# Side-chain edits in a minibinder modelled against a bacterial response regulatory domain

The target was a bacterial response regulatory domain-containing protein.

Target sequence: MDKKQKTVMIVEDDLILNLLYESYLEKLGYGAEGELVYGKTAIEIAKRIKPDLILMDISLEGEMDGIDAMLEIRKFSDVPVIYITGNSDPYHVERAKETNYLDYLVKPIEFDVLKESLVKNFEKL

Starting binder: SRALIRVYKRQIRLTRKQIPKLKATLRRLENGGGGTRAAIELTKTLLAAAHRRLARSKRHLATEQRIAAQ

Structure prediction before any mutation:
């Protein structure tokens, strides 16, 4: 019997990076939902599509960053999250721990880096 | 549902604008603009992804519009 395809929600407001990550995930066999959204609407989409994994950019445009968005999502979901960031910031790393993330990756994310993270952290779940 | 309608409409608009840019880039790379095989393949991949996103966004929009009409 065929396994149901896992769906990954991508929250990244850079159009090209969003398409790139979508293409990476599709090559790996995932259903990718590349959403050109920022924090507050990401919460609504997570409720609607109920993804199996969220790839979340911390530095979203607007009032709410990606960690804030995940804290709100945690009120109703234990969905796994992998963060992406422009650089490592100890303050953000400490905040991100409260969301129980799987991995924390530095942009730009290369295909092999994303593949390795998913194999080690997500596919073992 | 109204917020999601705005999201998918914006996504369609932005993706429609990006597709001709990707096509122009591919033409430049293929026509001797110094494109490597890797750059050409990446651009083709992004263009395919953009077309799939456009189709998916239209389906999501139709769904949200139907829900909002109930």

All structures, and the effect of every edit, were inferred from computational prediction and were not measured.

## Contacts with target Leu19 and Leu36

The first step combined Q11N+L46W, and the modelled interaction became much weaker. In the starting binder, Gln11 on helix 1 lay against target Leu36 and hydrogen-bonded to its backbone, while Leu46 on helix 2 met target Leu19 and Leu20. The edited binder could not be placed reliably, so its contacts could not be read. Asparagine has less reach than glutamine, and tryptophan needs far more room than leucine, but the loss could not be assigned to either edit. The starting design remained the current lead.

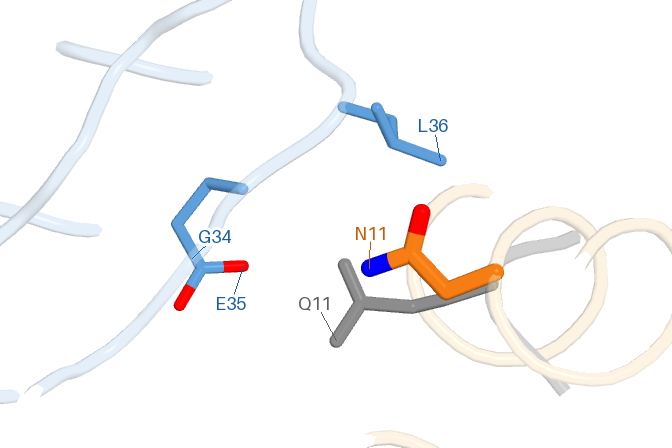
Q11N near target Gly34, Glu35 and Leu36, with the old side chain in gray, the new one in orange and target residues in blue. Dashes in these pictures mark polar contacts in a single prediction; the text follows the consensus of the predictions, so the two can differ.

I5V+L22F, both on helix 1, made the modelled interaction much stronger. Binder position 5 had no consistent target contact as either isoleucine or valine. At position 22, leucine had only grazed target Leu19, whereas phenylalanine packed against it. A larger ring covering this hydrophobic side chain was a plausible source of the gain, although neither edit was tested alone. Both were carried forward in the current lead.

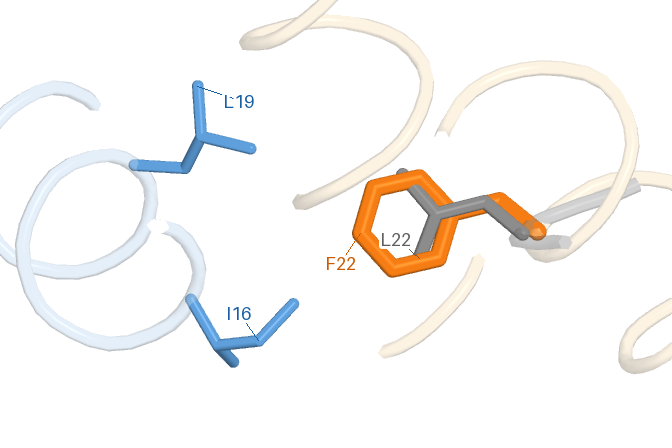
L22F beside target Ile16 and Leu19.

## Helix 2 at target Glu26 and near the binder's C-terminus

With R52L, the modelled interaction weakened. Binder Arg52 had rested against target Glu26 and formed a salt bridge with it, and leucine hardly reached that residue. A shorter, uncharged side chain probably suited this acidic spot less well, and the current lead kept its arginine.

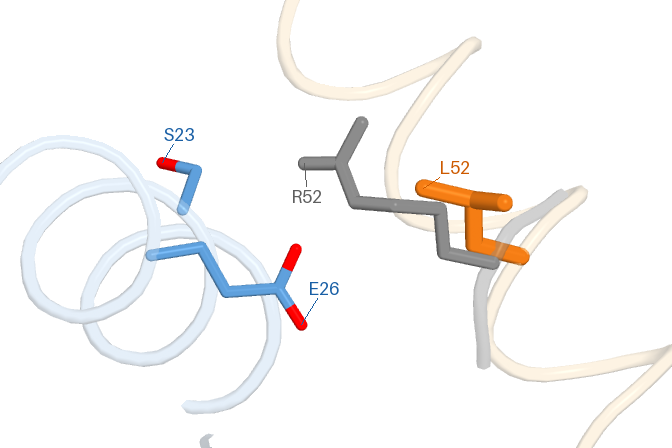
R52L with target Ser23 and Glu26.

A68V left the modelled interaction essentially unchanged. Near the end of binder helix 2, neither alanine nor valine made lasting contact with the target, so the added bulk had nothing there to cover. A hydrogen bond appeared between binder Ser1 and target Glu44, without evident benefit. The edit was not adopted.

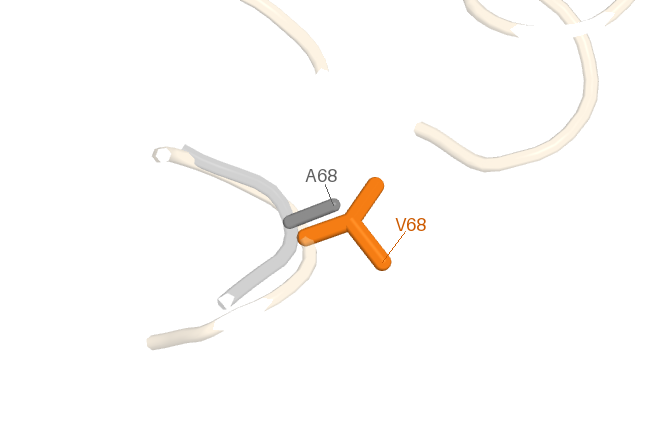
A68V, with no target residue close enough to be drawn.

## The target-facing side of helix 1

The next step, R10H, made no appreciable difference to the modelled interaction. Binder Arg10 had hydrogen-bonded to the backbone of target Leu36, while the shorter histidine held no stable contact. Binder Val7 also lost its packing against target Val37. These contacts appeared dispensable, but the edit offered no gain and was set aside.

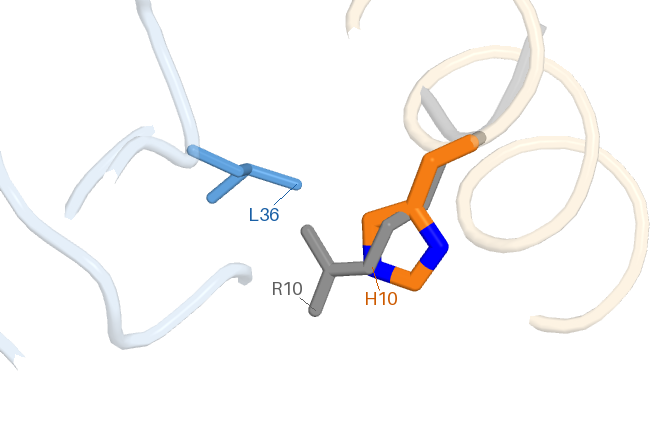
R10H near target Leu36.

After L14W, the modelled interaction was far weaker. Binder Leu14 had only brushed target Leu15 and Leu36, whereas tryptophan packed against target Leu15, Ile16 and Leu19. Some other contacts formed, but binder Val7, Gln18 and Ala50 lost their packing with target Val37, Leu15 and Leu19, respectively. The bulky ring may have disturbed the fit of both helices, at a cost greater than the value of its own contacts. Leu14 stayed in the current lead.

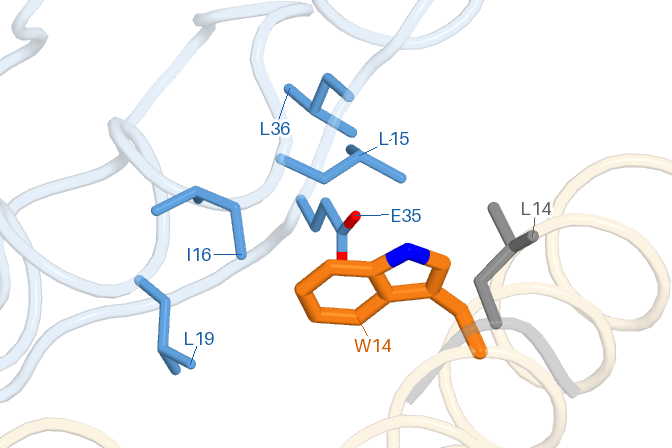
L14W among target Leu15, Ile16, Leu19, Glu35 and Leu36.

Q18R produced a modelled interaction of about the same strength. Glutamine and arginine at this binder position both lay against target Leu15 and Ile16. The methylene groups of either side chain could presumably serve that purpose, and the new charge found no salt-bridge partner. Gln18 was retained.

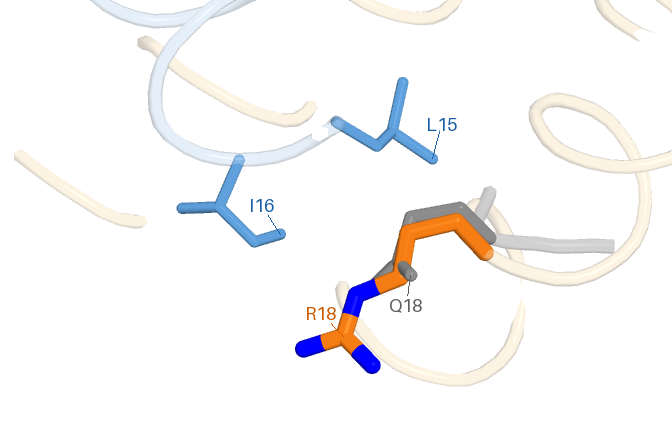
Q18R against target Leu15 and Ile16.

## Target Arg48, Leu15 and Glu26

E64Y weakened the modelled interaction. Binder Glu64, on helix 2, had formed a salt bridge with target Arg48, and tyrosine merely packed against that residue. Elsewhere, binder Tyr8 gained packing and a hydrogen bond with target Glu35, while binder Arg56 lost a hydrogen bond to the backbone of target Ala32. The ring seemed an incomplete substitute for the charge pair, and the edit was dropped.

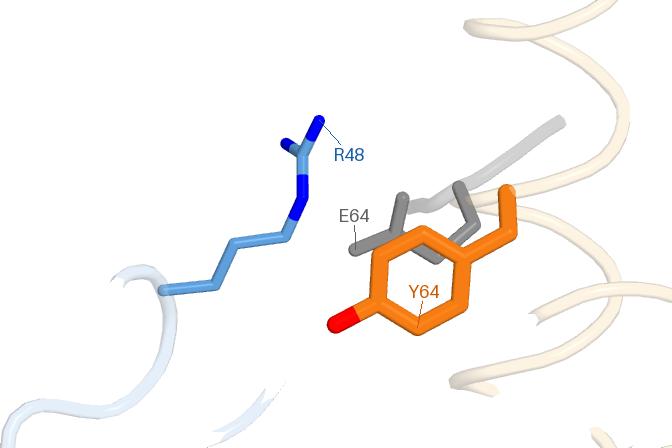
E64Y next to target Arg48.

The modelled interaction grew stronger with T15V. On helix 1, binder Thr15 had made only marginal contact with target Leu15, and valine packed against it. Valine has nearly the shape of threonine, with a methyl group in place of the hydroxyl, so the gain probably reflected a better hydrophobic match without extra bulk. Binder Ser1 also gained a hydrogen bond to target Glu44, and binder Ala50 lost its packing with target Leu19. This design became the current lead.

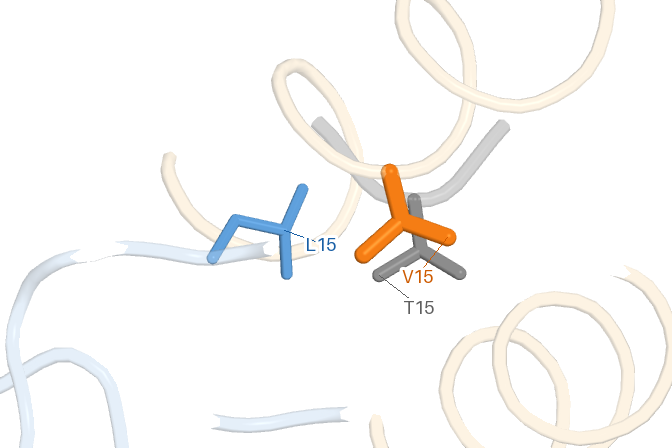
T15V beside target Leu15.

Pairing R52Y+E64Q gave a much weaker modelled interaction. Binder Tyr52 scarcely reached target Glu26, and binder Gln64 kept no regular target contact, so the salt bridges to target Glu26 and Arg48 were both gone. The hydrogen bond from binder His60 to target Glu33 disappeared as well. The result agreed with the earlier losses at these two positions, although each edit's share was unknown. Neither was kept.

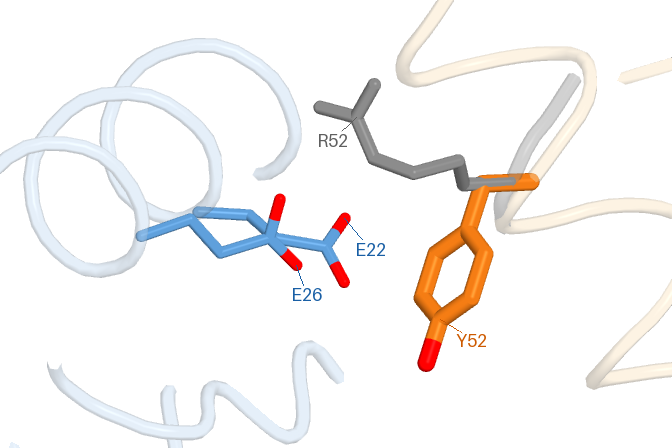
R52Y with target Glu22 and Glu26.

## Along binder helix 2

R37P had no clear effect on the modelled interaction. This binder position, at the start of helix 2, had no persistent target contact before or after the edit. Proline is often tolerated in the first turn of a helix, which may explain why it cost nothing evident. The current lead was left as it was.

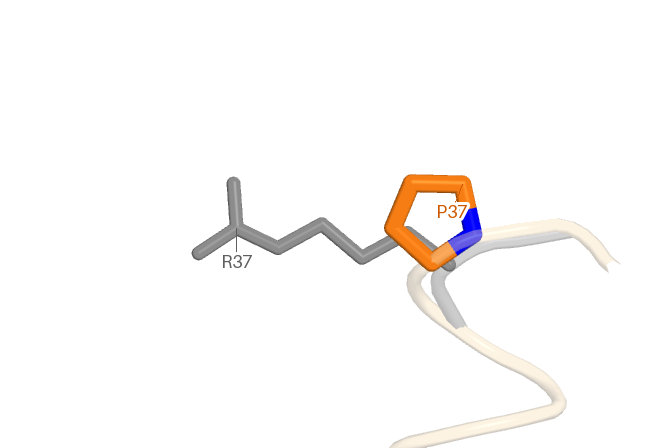
R37P, with no target residue near enough to be shown.

Under A49M+E64Y, the modelled interaction held roughly level. Binder Ala49 had touched only target Leu19, while methionine also reached target Glu22, Ser23 and Glu26. Binder Tyr64 again exchanged the salt bridge with target Arg48 for packing. Since E64Y alone had been unfavorable in an earlier lead, Met49 may have offset that cost, but A49M was not tested separately. The pair was not carried forward.

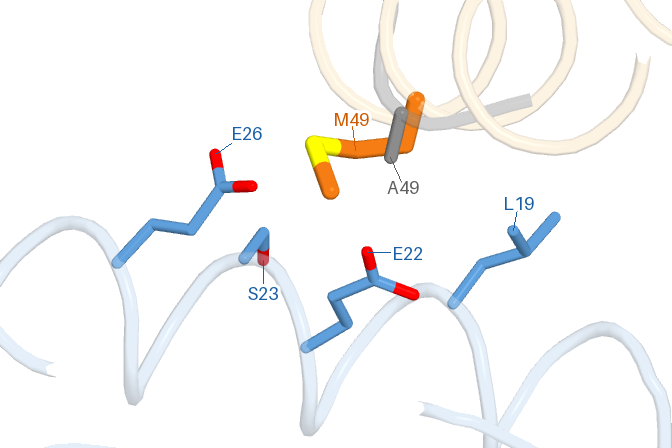
A49M with target Leu19, Glu22, Ser23 and Glu26.

R53M strengthened the modelled interaction. Binder Arg53 had packed against target Leu19 and Gly34, with a hydrogen bond to target Asn18 and a salt bridge to target Glu22. Methionine gave up both polar links and packed against target Leu15, Asn18, Leu19 and Gly34. Binder Arg10 and Gln11 gained hydrogen bonds to the backbone of target Leu36 and Gly34, respectively, and binder Ala50 returned to target Leu19. A flexible, nonpolar side chain probably fitted this partly hydrophobic site better than a charged one, even at the price of a salt bridge. The edit joined the current lead.

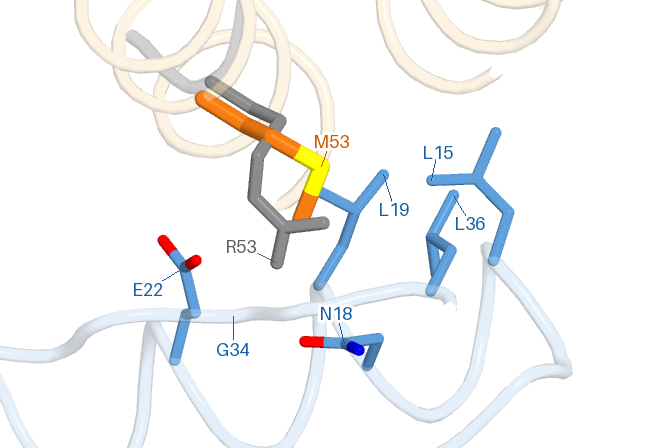
R53M surrounded by target Leu15, Asn18, Leu19, Glu22, Gly34 and Leu36.

## Target Gly34 to Leu36 and the surface around target Leu19

Q11M changed the modelled interaction very little. Binder Gln11 had packed against target Leu36 and hydrogen-bonded to the backbone of target Gly34 and Leu36. Methionine could not donate those bonds but packed against target Glu35 and Leu36, while binder Tyr8 lost its packing with that glutamate. Nonpolar contact apparently stood in for the hydrogen bonds, which suggested that their loss alone would not explain the result of the first step. Gln11 was kept.

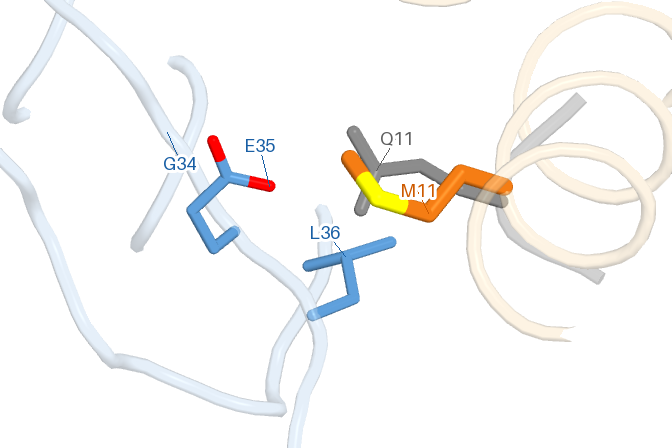
Q11M alongside target Gly34, Glu35 and Leu36.

A weaker modelled interaction followed V15M+L46Y. Binder Met15 still packed against target Leu15, and binder Tyr46 added target Ile16 to the existing contacts with target Leu19 and Leu20. However, binder Tyr8 lost its hold on target Glu35, and binder Gln11 lost its hydrogen bond to the backbone of target Gly34. One or both larger side chains may have shifted helix 1, though their effects could not be separated. The current lead retained Val15 and Leu46.

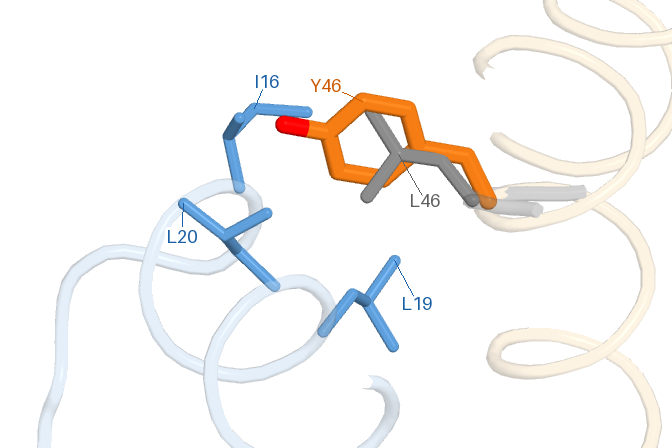
L46Y against target Ile16, Leu19 and Leu20.

With A49Y, the modelled interaction was neither clearly stronger nor weaker. Like methionine before it, tyrosine extended this binder position's contacts from target Leu19 to target Glu22, Ser23 and Glu26. Binder Leu14 gained packing, while binder Tyr8, Gln18 and Arg52 each lost some. The added surface was mostly polar and may have offered little to an aromatic ring. The edit was not adopted.

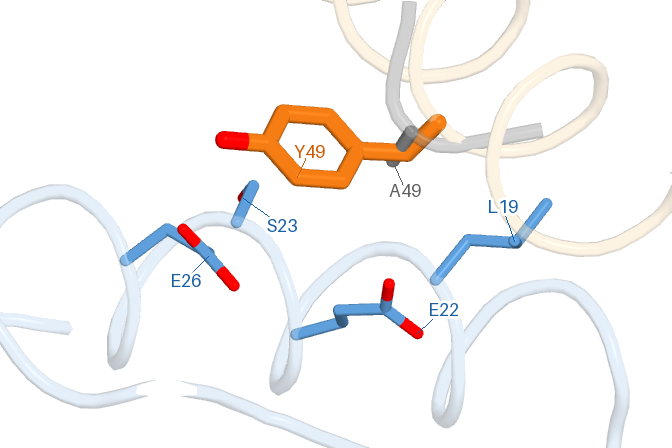
A49Y with target Leu19, Glu22, Ser23 and Glu26.

## The resulting interface

The best design overall carried I5V+T15V+L22F+R53M. Its modelled interaction was much stronger than that of the starting binder, and its interface was predicted with confidence.

Final binder: SRALVRVYKRQIRLVRKQIPKFKATLRRLENGGGGTRAAIELTKTLLAAAHRMLARSKRHLATEQRIAAQ

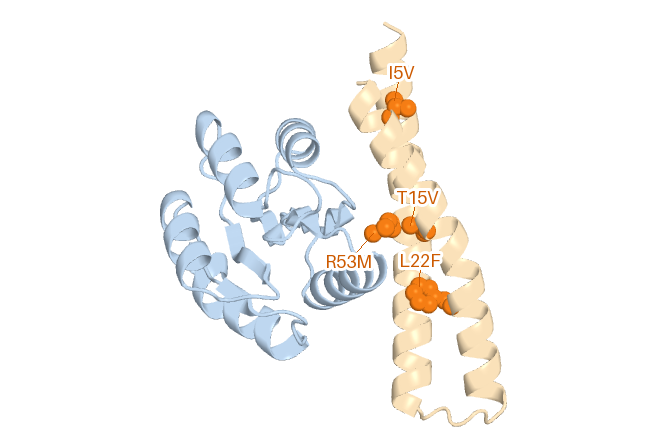
The whole final complex, with the target in pale blue, the binder in pale orange and side chains that differ from the start as orange spheres.

The predictions favored well-fitted nonpolar side chains over target Leu15, Ile16, Leu19 and Leu20. Binder Val15 and Met53 each improved the modelled interaction individually, and Phe22 was the likely contributor in its pair. Binder Leu46, Ala49 and Ala50 completed this patch, while Leu4 and Val7 covered a separate area around target Val37, Thr41, Glu44 and Ile45.

Around the hydrophobic patch, the predictions favored complementary charges: binder Arg52 opposite target Glu26, and binder Glu64 opposite target Arg48. Binder Arg56 also paired with target Glu22 and Glu33, and binder His60 hydrogen-bonded to the latter, although neither position was varied. Binder positions 10, 11, 18 and 49 accepted the single substitutions tried there without gain, as did positions 37 and 68, away from the interface.

The predictions disfavored tryptophan at binder position 14 and uncharged replacements for Arg52 or, less consistently, Glu64. Aromatic residues at position 46 also warranted caution, though they were tested only in pairs. Added contacts did not reliably strengthen the modelled interaction, particularly when a larger side chain gained them as other binder residues lost theirs.